# Side-chain changes in a nanobody against an archaeal biotin carboxylation domain

A site that mixes exposed hydrocarbon with charged groups poses a double problem: a binder must cover the nonpolar surface without stripping water from polar groups that it cannot partner. The target here, an archaeal biotin carboxylation domain-containing protein, presents such a mixture across helices, strands and loops. All structures and effects on binding below come from computation rather than experiment.

Target sequence: MTITQEEVKIRGHAIEVRINAENPWTLEPSPGRVWECIWPGGQGVRIDSHIHTGYDVPASFDSLLAKIIIWAPTRNGAIKKMIATLDEVILTGLDTLIPLHKKILNEEDFRNKEITIKYLEEHPKLITRGV

Starting nanobody: QVQLVESGGGVVQAGGSLRLSCAASGSDFTPIRMAWYRQAPGNVRRLVAAIVALSGVLNYEDSVRGRFTISRDNAENTVSLQMNSLKPEDTAIYYCNVRAILIATAGEIESWGQGTQVTVSS

Here is the predicted structure of the unmutated complex.
């Protein structure tokens, strides 16, 4: 059995989303008890988290509950896999930023790489910024 | 990959005003949230004010509501904190915080400024 040089190359796109215990629209902290916490899995899905069902989330400066890291061969594939992964998370008892992340990742302009040029044209200060 | 440059801190008498500014630079990004935190001596760092980039929703800690105003200057791509009616208990190191998604990678990042001291004397 022969593996070609192209078959041993590792290519891909990685996305990391941080899940905070905050109201997704006001960004106010949402301390409380985690009622359910079920993380999805699968190839190219990594979840770094310290919480579990029954965990008491304190009111603190850092409300980070988890990092979700997705790997896929293409950028669009990674975005789609992240959206699907976020849809499969079961995390109840408090508010999180999951709905905000899904909204951003579903934005047509964000999903289309052509947005980079259009985004800069609509935000010209980013191009001309002195620092 | 996103650098934050803070300015505007200093010493001021109670009742006075200061304006903090934070400019973001570096890789192209879509902001999620821009915020100011503060850390008083002996305490944890706490959220002071935030602006949710897509919705425009503003959030303030109760103790600063009505006295502080967070704003985003689209013309200069900066986030600012106007602090009026300052009190000695506002004395702290103030930190700029930006959470964003990088355009090229679609990856999420979080960046902090170096912190700027605000001291309010009686």
């Amino acid at each position: 059995m022969t593996i070609t040089q192209e078959e041993v190359k590792i290519r891909g796109h990685a996305i990391e989303v941080r899940i905070n215990a905050e109201n997704p629209w006001t960004l106010e902290p949402s301390p409380g008890r985690v009622w359910e916490c079920i993380w999805p899995g699968g190839q190219g899905v990594r979840i770094d988290s310290h919480i579990h069902t029954g965990y008491d989330v304190p009111a603190s400066f850092d409300s980070l509950l988890a990092k979700i890291i997705i790997w896929a061969p293409t950028r669009n594939g990674a975005i789609k896999k992240m959206i699907a992964t976020l849809d499969e998370v079961i995390l109840t008892g408090l508010d999180t930023l999951i709905p905000l992340h899904k909204k951003i990742l579903n934005e047509e302009d964000f999903r289309n790489k052509e947005i980079t040029i259009k985004y800069l044209e609509e935000h010209p200060k980013l191009i001309t910024r002195g620092v | 990959q996103v650098q934050l440059v803070e300015s505007g801190g200093g010493v001021v008498q109670a009742g006075g005003s200061l304006r903090l500014s934070c400019a973001a630079s570096g890789s192209d990004f879509t902001p999620i949230r821009m915020a100011w935190y503060r850390q008083a001596p002996g305490n944890v760092r706490r959220l002071v004010a935030a602006i949710v980039a897509l919705s425009g929703v503003l959030n303030y800690e109760d103790s600063v509501r009505g006295r502080f105003t967070i704003s985003r200057d689209n013309a200069e791509n900066t986030v600012s904190l106007q602090m009026n009616s300052l009190k000695p208990e506002d004395t702290a190191i103030y930190y700029c915080n930006v959470r964003a998604i990088l355009i090229a990678t679609a990856g999420e990042i979080e960046s902090w400024g170096q912190g700027t001291q605000v001291t309010v004397s009686s």

Numbering is sequential along each chain and follows no antibody scheme. Residues belong to the binder unless marked as the target's. All three binding loops (CDR1, CDR2 and CDR3) initially touch the target. Each mutant is built on, and compared with, the best design so far, called the incumbent.

## 1. T30→S and L54→D

T30 in CDR1 grazes target F110, and L54 in CDR2 rests against target I104. The changes are predicted to render the binder less potent at binding than the starting design, which stays. No reliable binding mode emerges, plausibly because aspartate brings a charge to a nonpolar helix surface, although the serine may contribute.

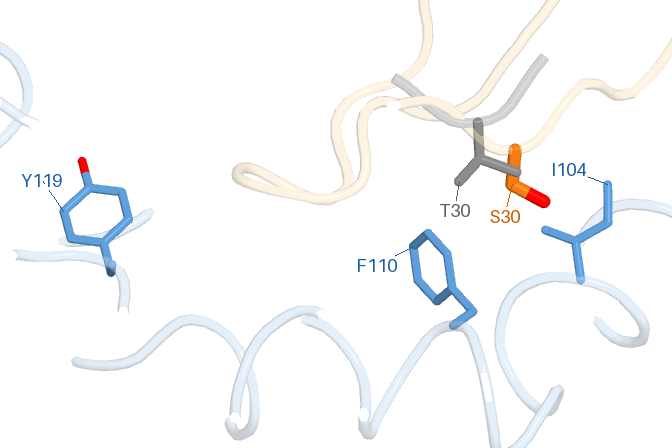
T30→S near target I104, F110 and Y119, with the old side chain gray, the new one orange and target residues blue. The close-ups each come from a single predicted structure, whose polar contacts are dashed; only those that persist from model to model count as bonds in the text.

## 2. N59→V, A106→L and E108→D

N59 hydrogen-bonds to the backbone of target T26. In CDR3, A106 touches target I15 and F110, while E108 bonds to the backbone of target E16 and R18. The changes weaken predicted affinity and are dropped. The binder's placement becomes uncertain. Valine cannot make side-chain hydrogen bonds, leucine needs more room and aspartate has less reach, any of which could matter.

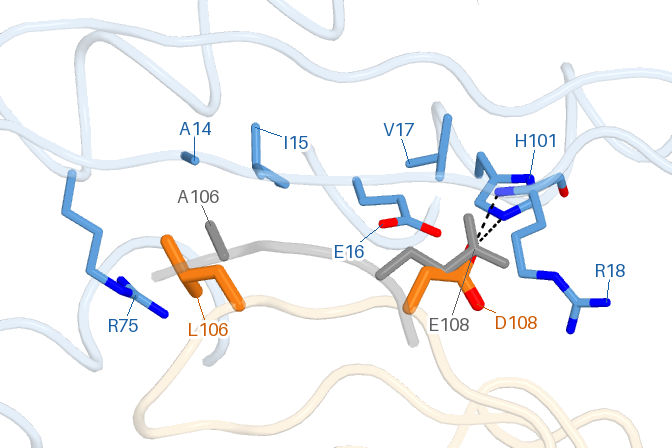
A106→L and E108→D with target A14 through R18, R75 and H101.

## 3. V52→A

V52 in CDR2 lies against target L27. The change is expected to make a tighter binder, and this mutant becomes the incumbent. The binder shifts, and A52 touches target T26 as well as L27. Removing valine's branches probably lets CDR2 settle closer to this loop.

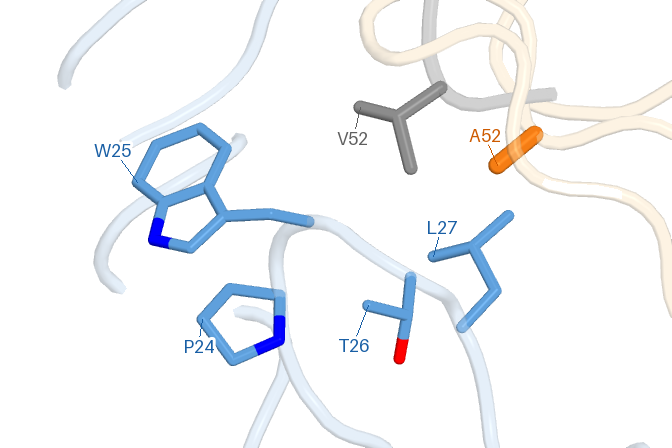
V52→A beside target P24, W25, T26 and L27.

## 4. A52→K, A53→I and L54→F

A52 meets target T26 and L27, and A53 brushes target I127. L54 contacts target L100 and I104 and pairs its backbone with target I127. Predicted affinity after these changes is greatly reduced, so the incumbent stands. No dependable complex results, suggesting that CDR2 lacks room for all three larger side chains.

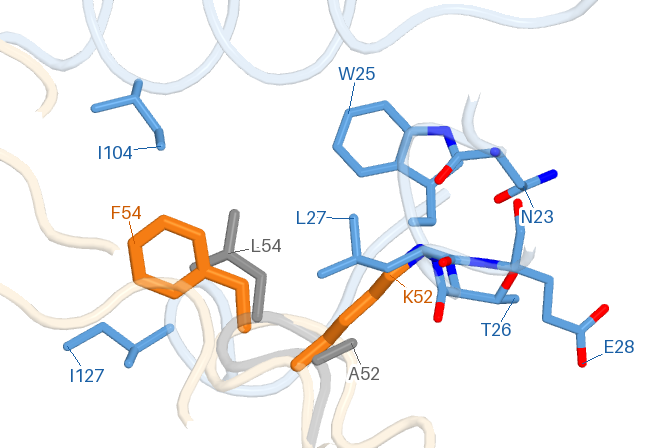
L54→F and A52→K, laid onto the earlier design's pose, near target T26, L27, I104 and I127.

## 5. V57→Y and G107→Q

V57 in CDR2 touches target T26, while G107 in CDR3 skims target I15 and E16. Computed affinity is classed as greatly improved, and both changes carry forward.

In a shifted pose, Y57 keeps the contact with target T26 and hydrogen-bonds to target E28. Q107 bonds to target E16 through both backbone and side chain. T105 also pairs with the backbone of target E16, and E108 bonds to target N20, while A52, I101 and A106 lose some packing. Better polar pairing along the target's loop and strand probably outweighs that loss, though neither change is tested alone.

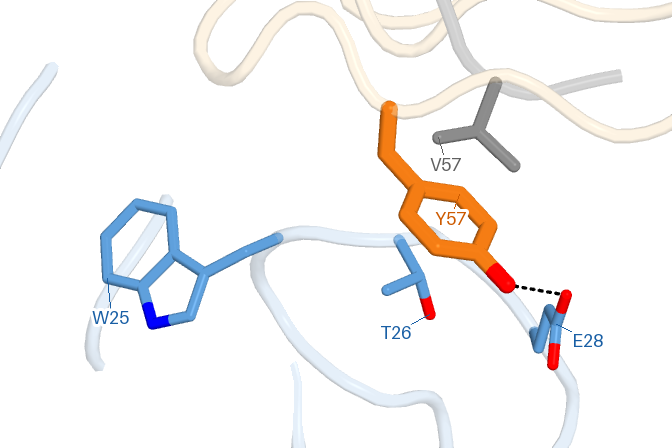
V57→Y with target W25, T26 and E28.

## 6. D28→R and S55→D

D28 in CDR1 forms a salt bridge with target K113. S55 in CDR2 lies against target W25 and hydrogen-bonds to its backbone. As modelled, the changes render binding far less potent, and they are discarded. No convincing pose is found. Arginine could repel the lysine, and aspartate cannot donate a hydrogen bond as serine can.

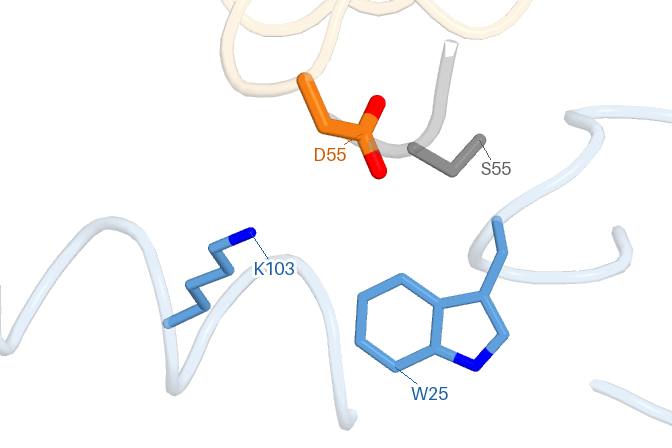
S55→D near target W25 and K103.

## 7. L102→R and T105→Q

In CDR3, L102 has marginal contact with target F110, and T105 pairs with the backbone of target E16. The changes weaken computed affinity, leaving the incumbent in place. Both contacts survive, and L54 and A106 gain packing, but D28 loses its salt bridge and E108 its bond to target N20. The cost may therefore be indirect.

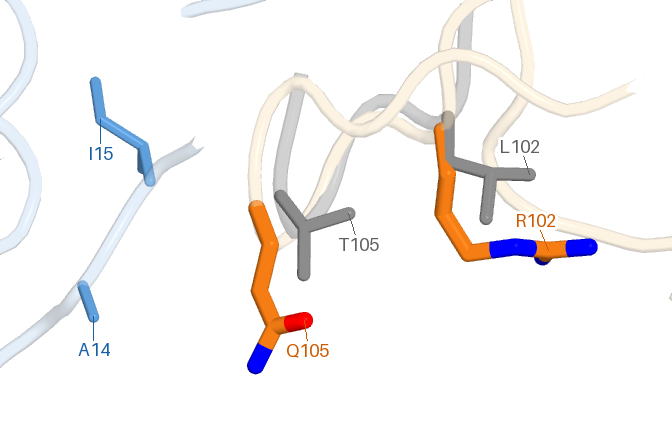
T105→Q and L102→R with target A14 and I15.

## 8. L54→F, S55→D and I101→V

L54 covers target L100 and I104, S55 bonds to target W25, and I101 in CDR3 also meets target I104. The mutant is predicted to be a much looser binder and is set aside. It cannot be placed reliably. S55→D, shared with mutant 6, is one suspect, but altered packing around target I104 is another.

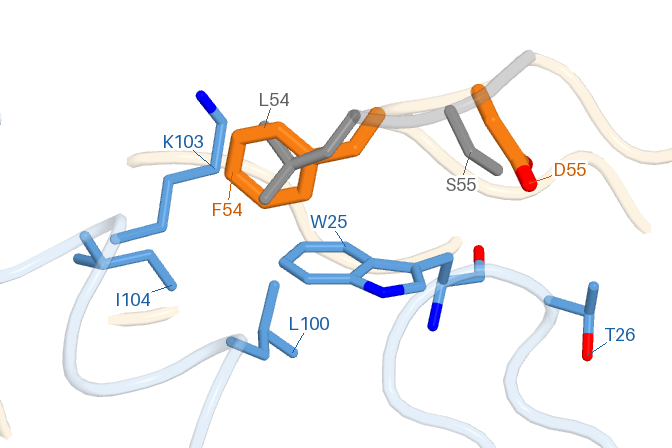
L54→F and S55→D near target W25, T26, L100, K103 and I104.

## 9. D28→N, L54→Y and I103→V

D28 pairs with target K113, and L54 sits on target L100 and I104. I103 in CDR3 touches target F110 and K113, its backbone bonding to target R75. Modelled affinity after the changes is improved, giving a new incumbent.

Y54 retains leucine's contacts, extends to target K103 and hydrogen-bonds to target E107. V103 preserves isoleucine's contacts, while N28 gives up the salt bridge. Tyrosine plausibly suits a nonpolar patch with an acidic rim, but its share of the gain is not isolated.

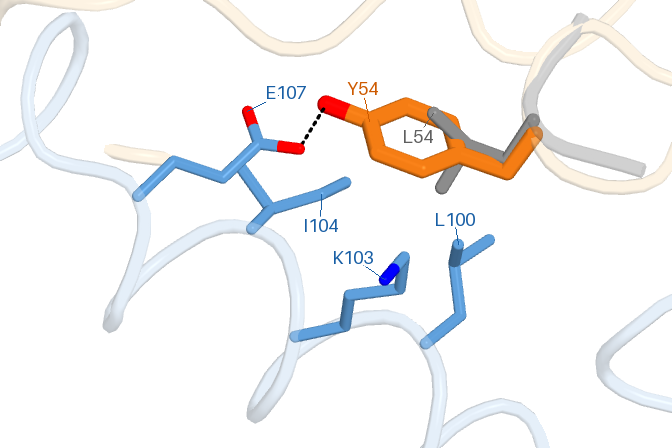
L54→Y with target L100, K103, I104 and E107.

## 10. R33→K and Y57→P

R33 in CDR1 leans on target L27, while Y57 touches target T26 and bonds to target E28. Predicted affinity is severely compromised, and neither change is kept. The binding geometry is unresolved. Proline removes the ring and hydroxyl and constrains the backbone, so it seems more disruptive than the conservative lysine.

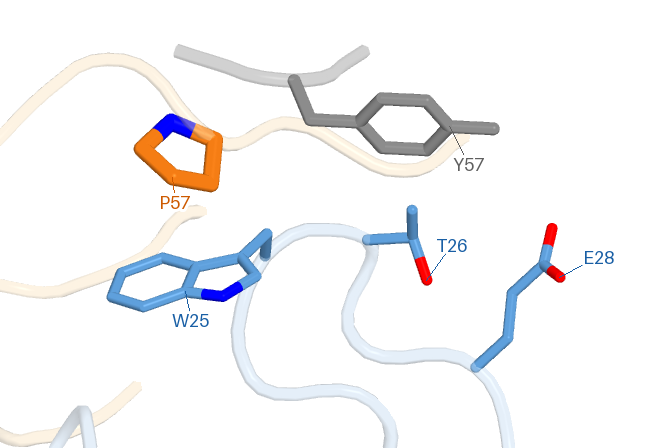
Y57→P beside target W25, T26 and E28.

## 11. Y57→H, N59→Y and T105→Y

Y57 and N59 both hydrogen-bond to target E28, and T105 pairs with target E16. The changes are expected to render binding much less potent, so the incumbent remains. The binder moves: H57 still bonds to target E28, but Y59 finds no lasting partner, and Y105 and Q107 lack the backbone bonds to target E16. New packing by A52 and A106 apparently cannot offset these losses and those at I32.

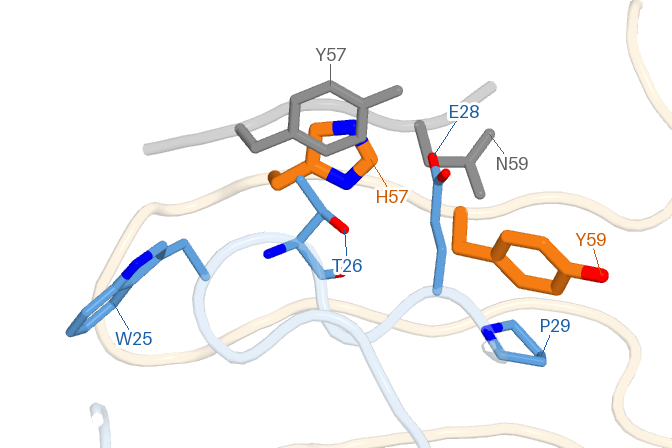
Y57→H and N59→Y with target W25, T26, E28 and P29.

## 12. T30→V and R33→N

T30 lightly touches target F110, and R33 rests on target L27. The changes leave predicted affinity about as it is, and the incumbent is retained. Both new residues keep those contacts, while A52 leaves target T26 and takes over from I32 at target L27. Arginine's charge thus appears dispensable here.

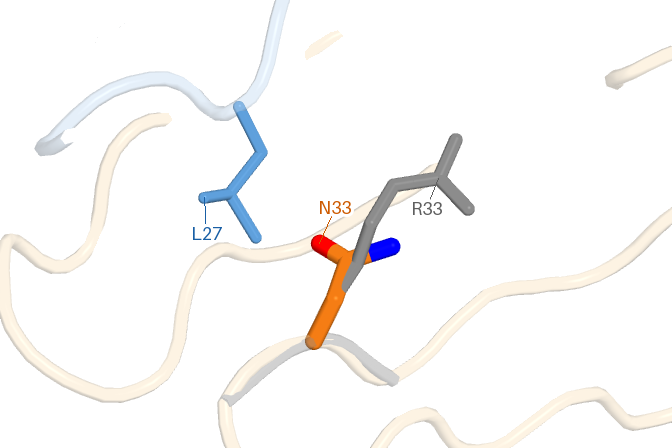
R33→N beside target L27.

## 13. A52→H and T105→Y

A52 contacts target T26, and T105 bonds to the backbone of target E16. The computed result is a looser binder, which is not adopted. H52 bonds to the backbone of target P24 and spreads over target W25 through L27. Y105 keeps its backbone bond and reaches target Y119. However, Q107 loses its backbone pairing and I32 leaves target L27, suggesting that the added bulk displaces more useful contacts.

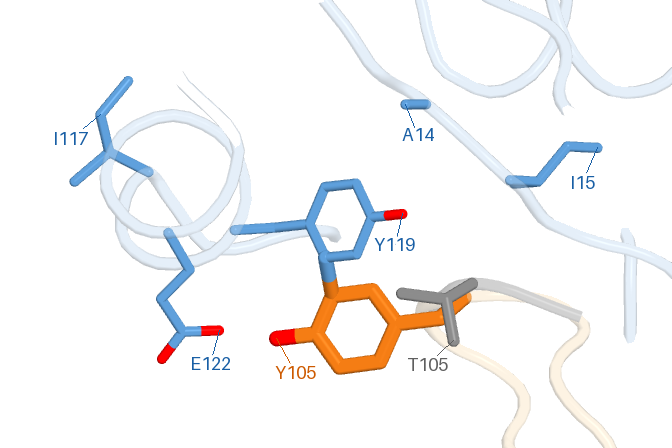
T105→Y near target A14, I15, I117, Y119 and E122.

## 14. Y57→N and A106→N

Y57 spans target T26 and E28, while A106 sits lightly among target I15, E16, V17, L105 and F110. Expected affinity after the changes is sharply reduced, and the incumbent holds. No trustworthy arrangement emerges. N57 may be too short to reach target E28, and N106 may crowd a mostly nonpolar recess.

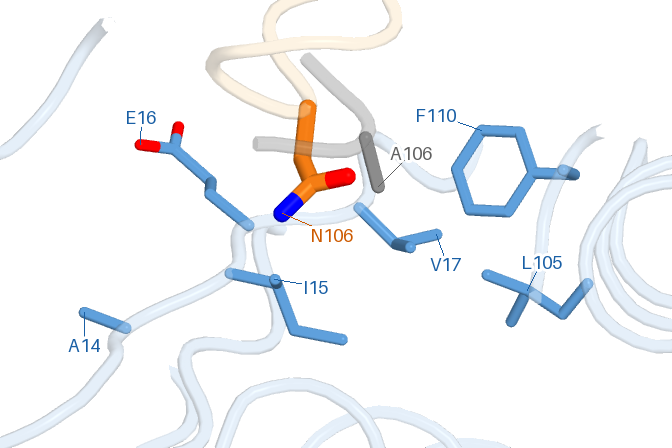
A106→N, laid onto the earlier design's pose, with target A14 through V17, L105 and F110.

## 15. R33→M, I101→V and L102→I

R33 touches target L27, I101 meets target I104, and L102 grazes target F110. The changes greatly weaken modelled affinity and are rejected. M33 keeps its contact, but V101 and I102 make no steady ones. The binder shifts, losing Q107's backbone pairing and some packing by I32 and A52. Reshaping this part of CDR3 may remove a brace against the target helix.

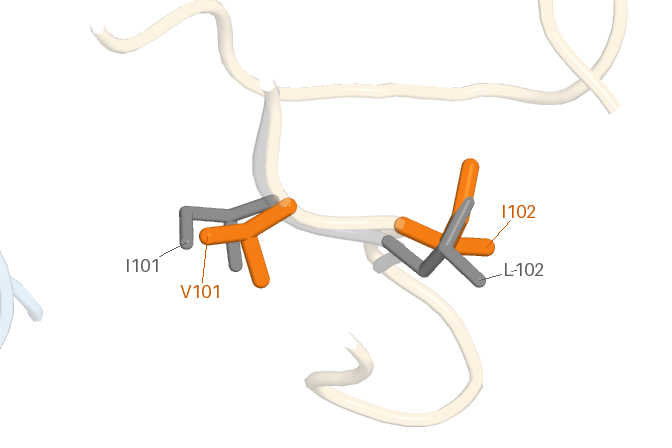
I101→V and L102→I, with the old binder laid onto the new pose and no target residue close enough to draw.

## 16. R33→M, Y54→D and T105→F

R33 contacts target L27, Y54 lies along the helix bearing target I104 and E107, and T105 pairs with target E16. A far looser binder is predicted, so the incumbent stays. The mutant's orientation is uncertain. Aspartate would forfeit the ring's packing and could repel target E107, although the other changes may add to the loss.

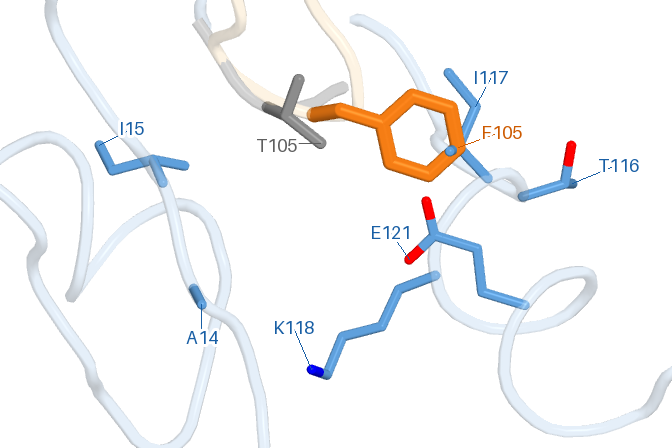
T105→F, laid onto the earlier design's pose, near target A14, I15, T116, I117, K118 and E121.

## 17. Y54→M, S55→W and N59→H

Y54, S55 and N59 hydrogen-bond to target E107, W25 and E28, respectively. Computed affinity is heavily compromised, and the changes are dropped. No firm binding mode appears. Methionine lacks tyrosine's hydroxyl, tryptophan may not fit serine's space, and histidine alters the bonding geometry, so several causes are possible.

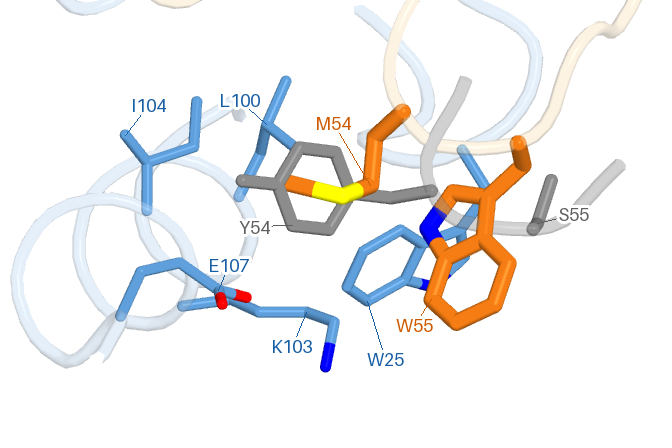
Y54→M and S55→W with target W25, L100, K103, I104 and E107.

## 18. I32→L and I101→G

I32 in CDR1 bridges target L27 and L100, and I101 contacts target I104. The changes are predicted to render binding far less potent and are not retained. The complex is poorly defined. Glycine removes a nonpolar contact and may loosen CDR3, while leucine's different branching may disturb nearby packing.

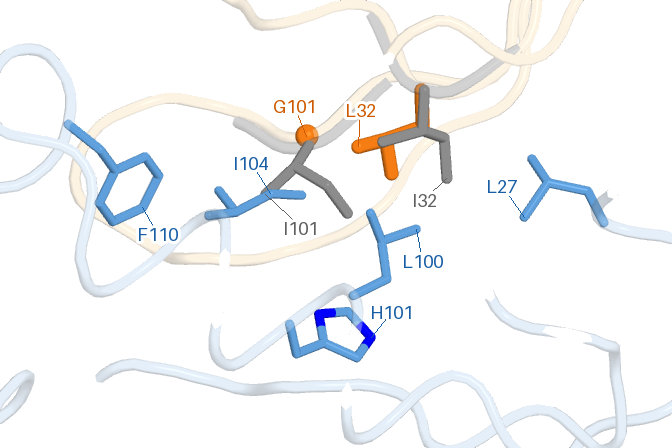
I32→L and I101→G, laid onto the earlier design's pose, near target L27, L100, H101, I104 and F110.

## The resulting design and the target's preferences

The best design is mutant 9, which carries D28→N, V52→A, L54→Y, V57→Y, I103→V and G107→Q. It has a confidently modelled interface and is predicted to bind far more tightly than the starting nanobody.

Final sequence: QVQLVESGGGVVQAGGSLRLSCAASGSNFTPIRMAWYRQAPGNVRRLVAAIAAYSGYLNYEDSVRGRFTISRDNAENTVSLQMNSLKPEDTAIYYCNVRAILVATAQEIESWGQGTQVTVSS

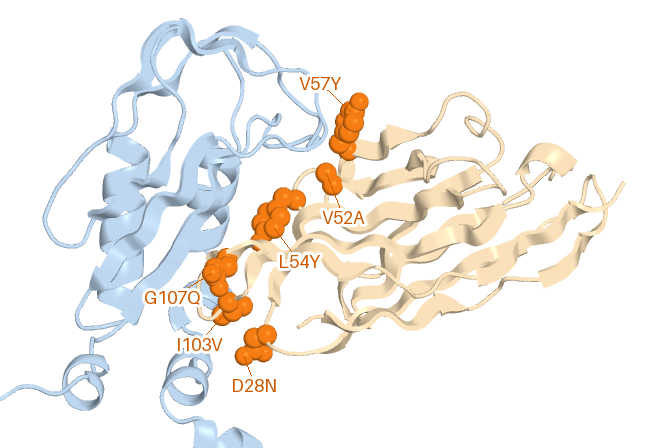
The whole final complex, with the target pale blue, the binder pale orange and side chains that differ from the start as orange spheres.

Against the target's helices, the predictions favor nonpolar side chains at binder positions 32, 101 and 103, and a tyrosine at 54 that covers target L100 and I104 while reaching target E107. Against the loop around target T26, they favor small residues at 52 and 55, with Y57 and N59 bonding to target E28. Only alanine at 52 shows its benefit in isolation. Along the strand, they favor backbone pairing of T105 and Q107 with target E16 and a small residue at 106. Nearby, E108 bonds to target N20, and R99 forms a salt bridge with target E22.

The predictions disfavor mutants with aspartate at 54 or 55, larger side chains at 52, 105 or 106, or shorter ones at 101, though each is seen only alongside other changes. Added contacts bring no predicted gain when the backbone pairing with target E16 is disturbed.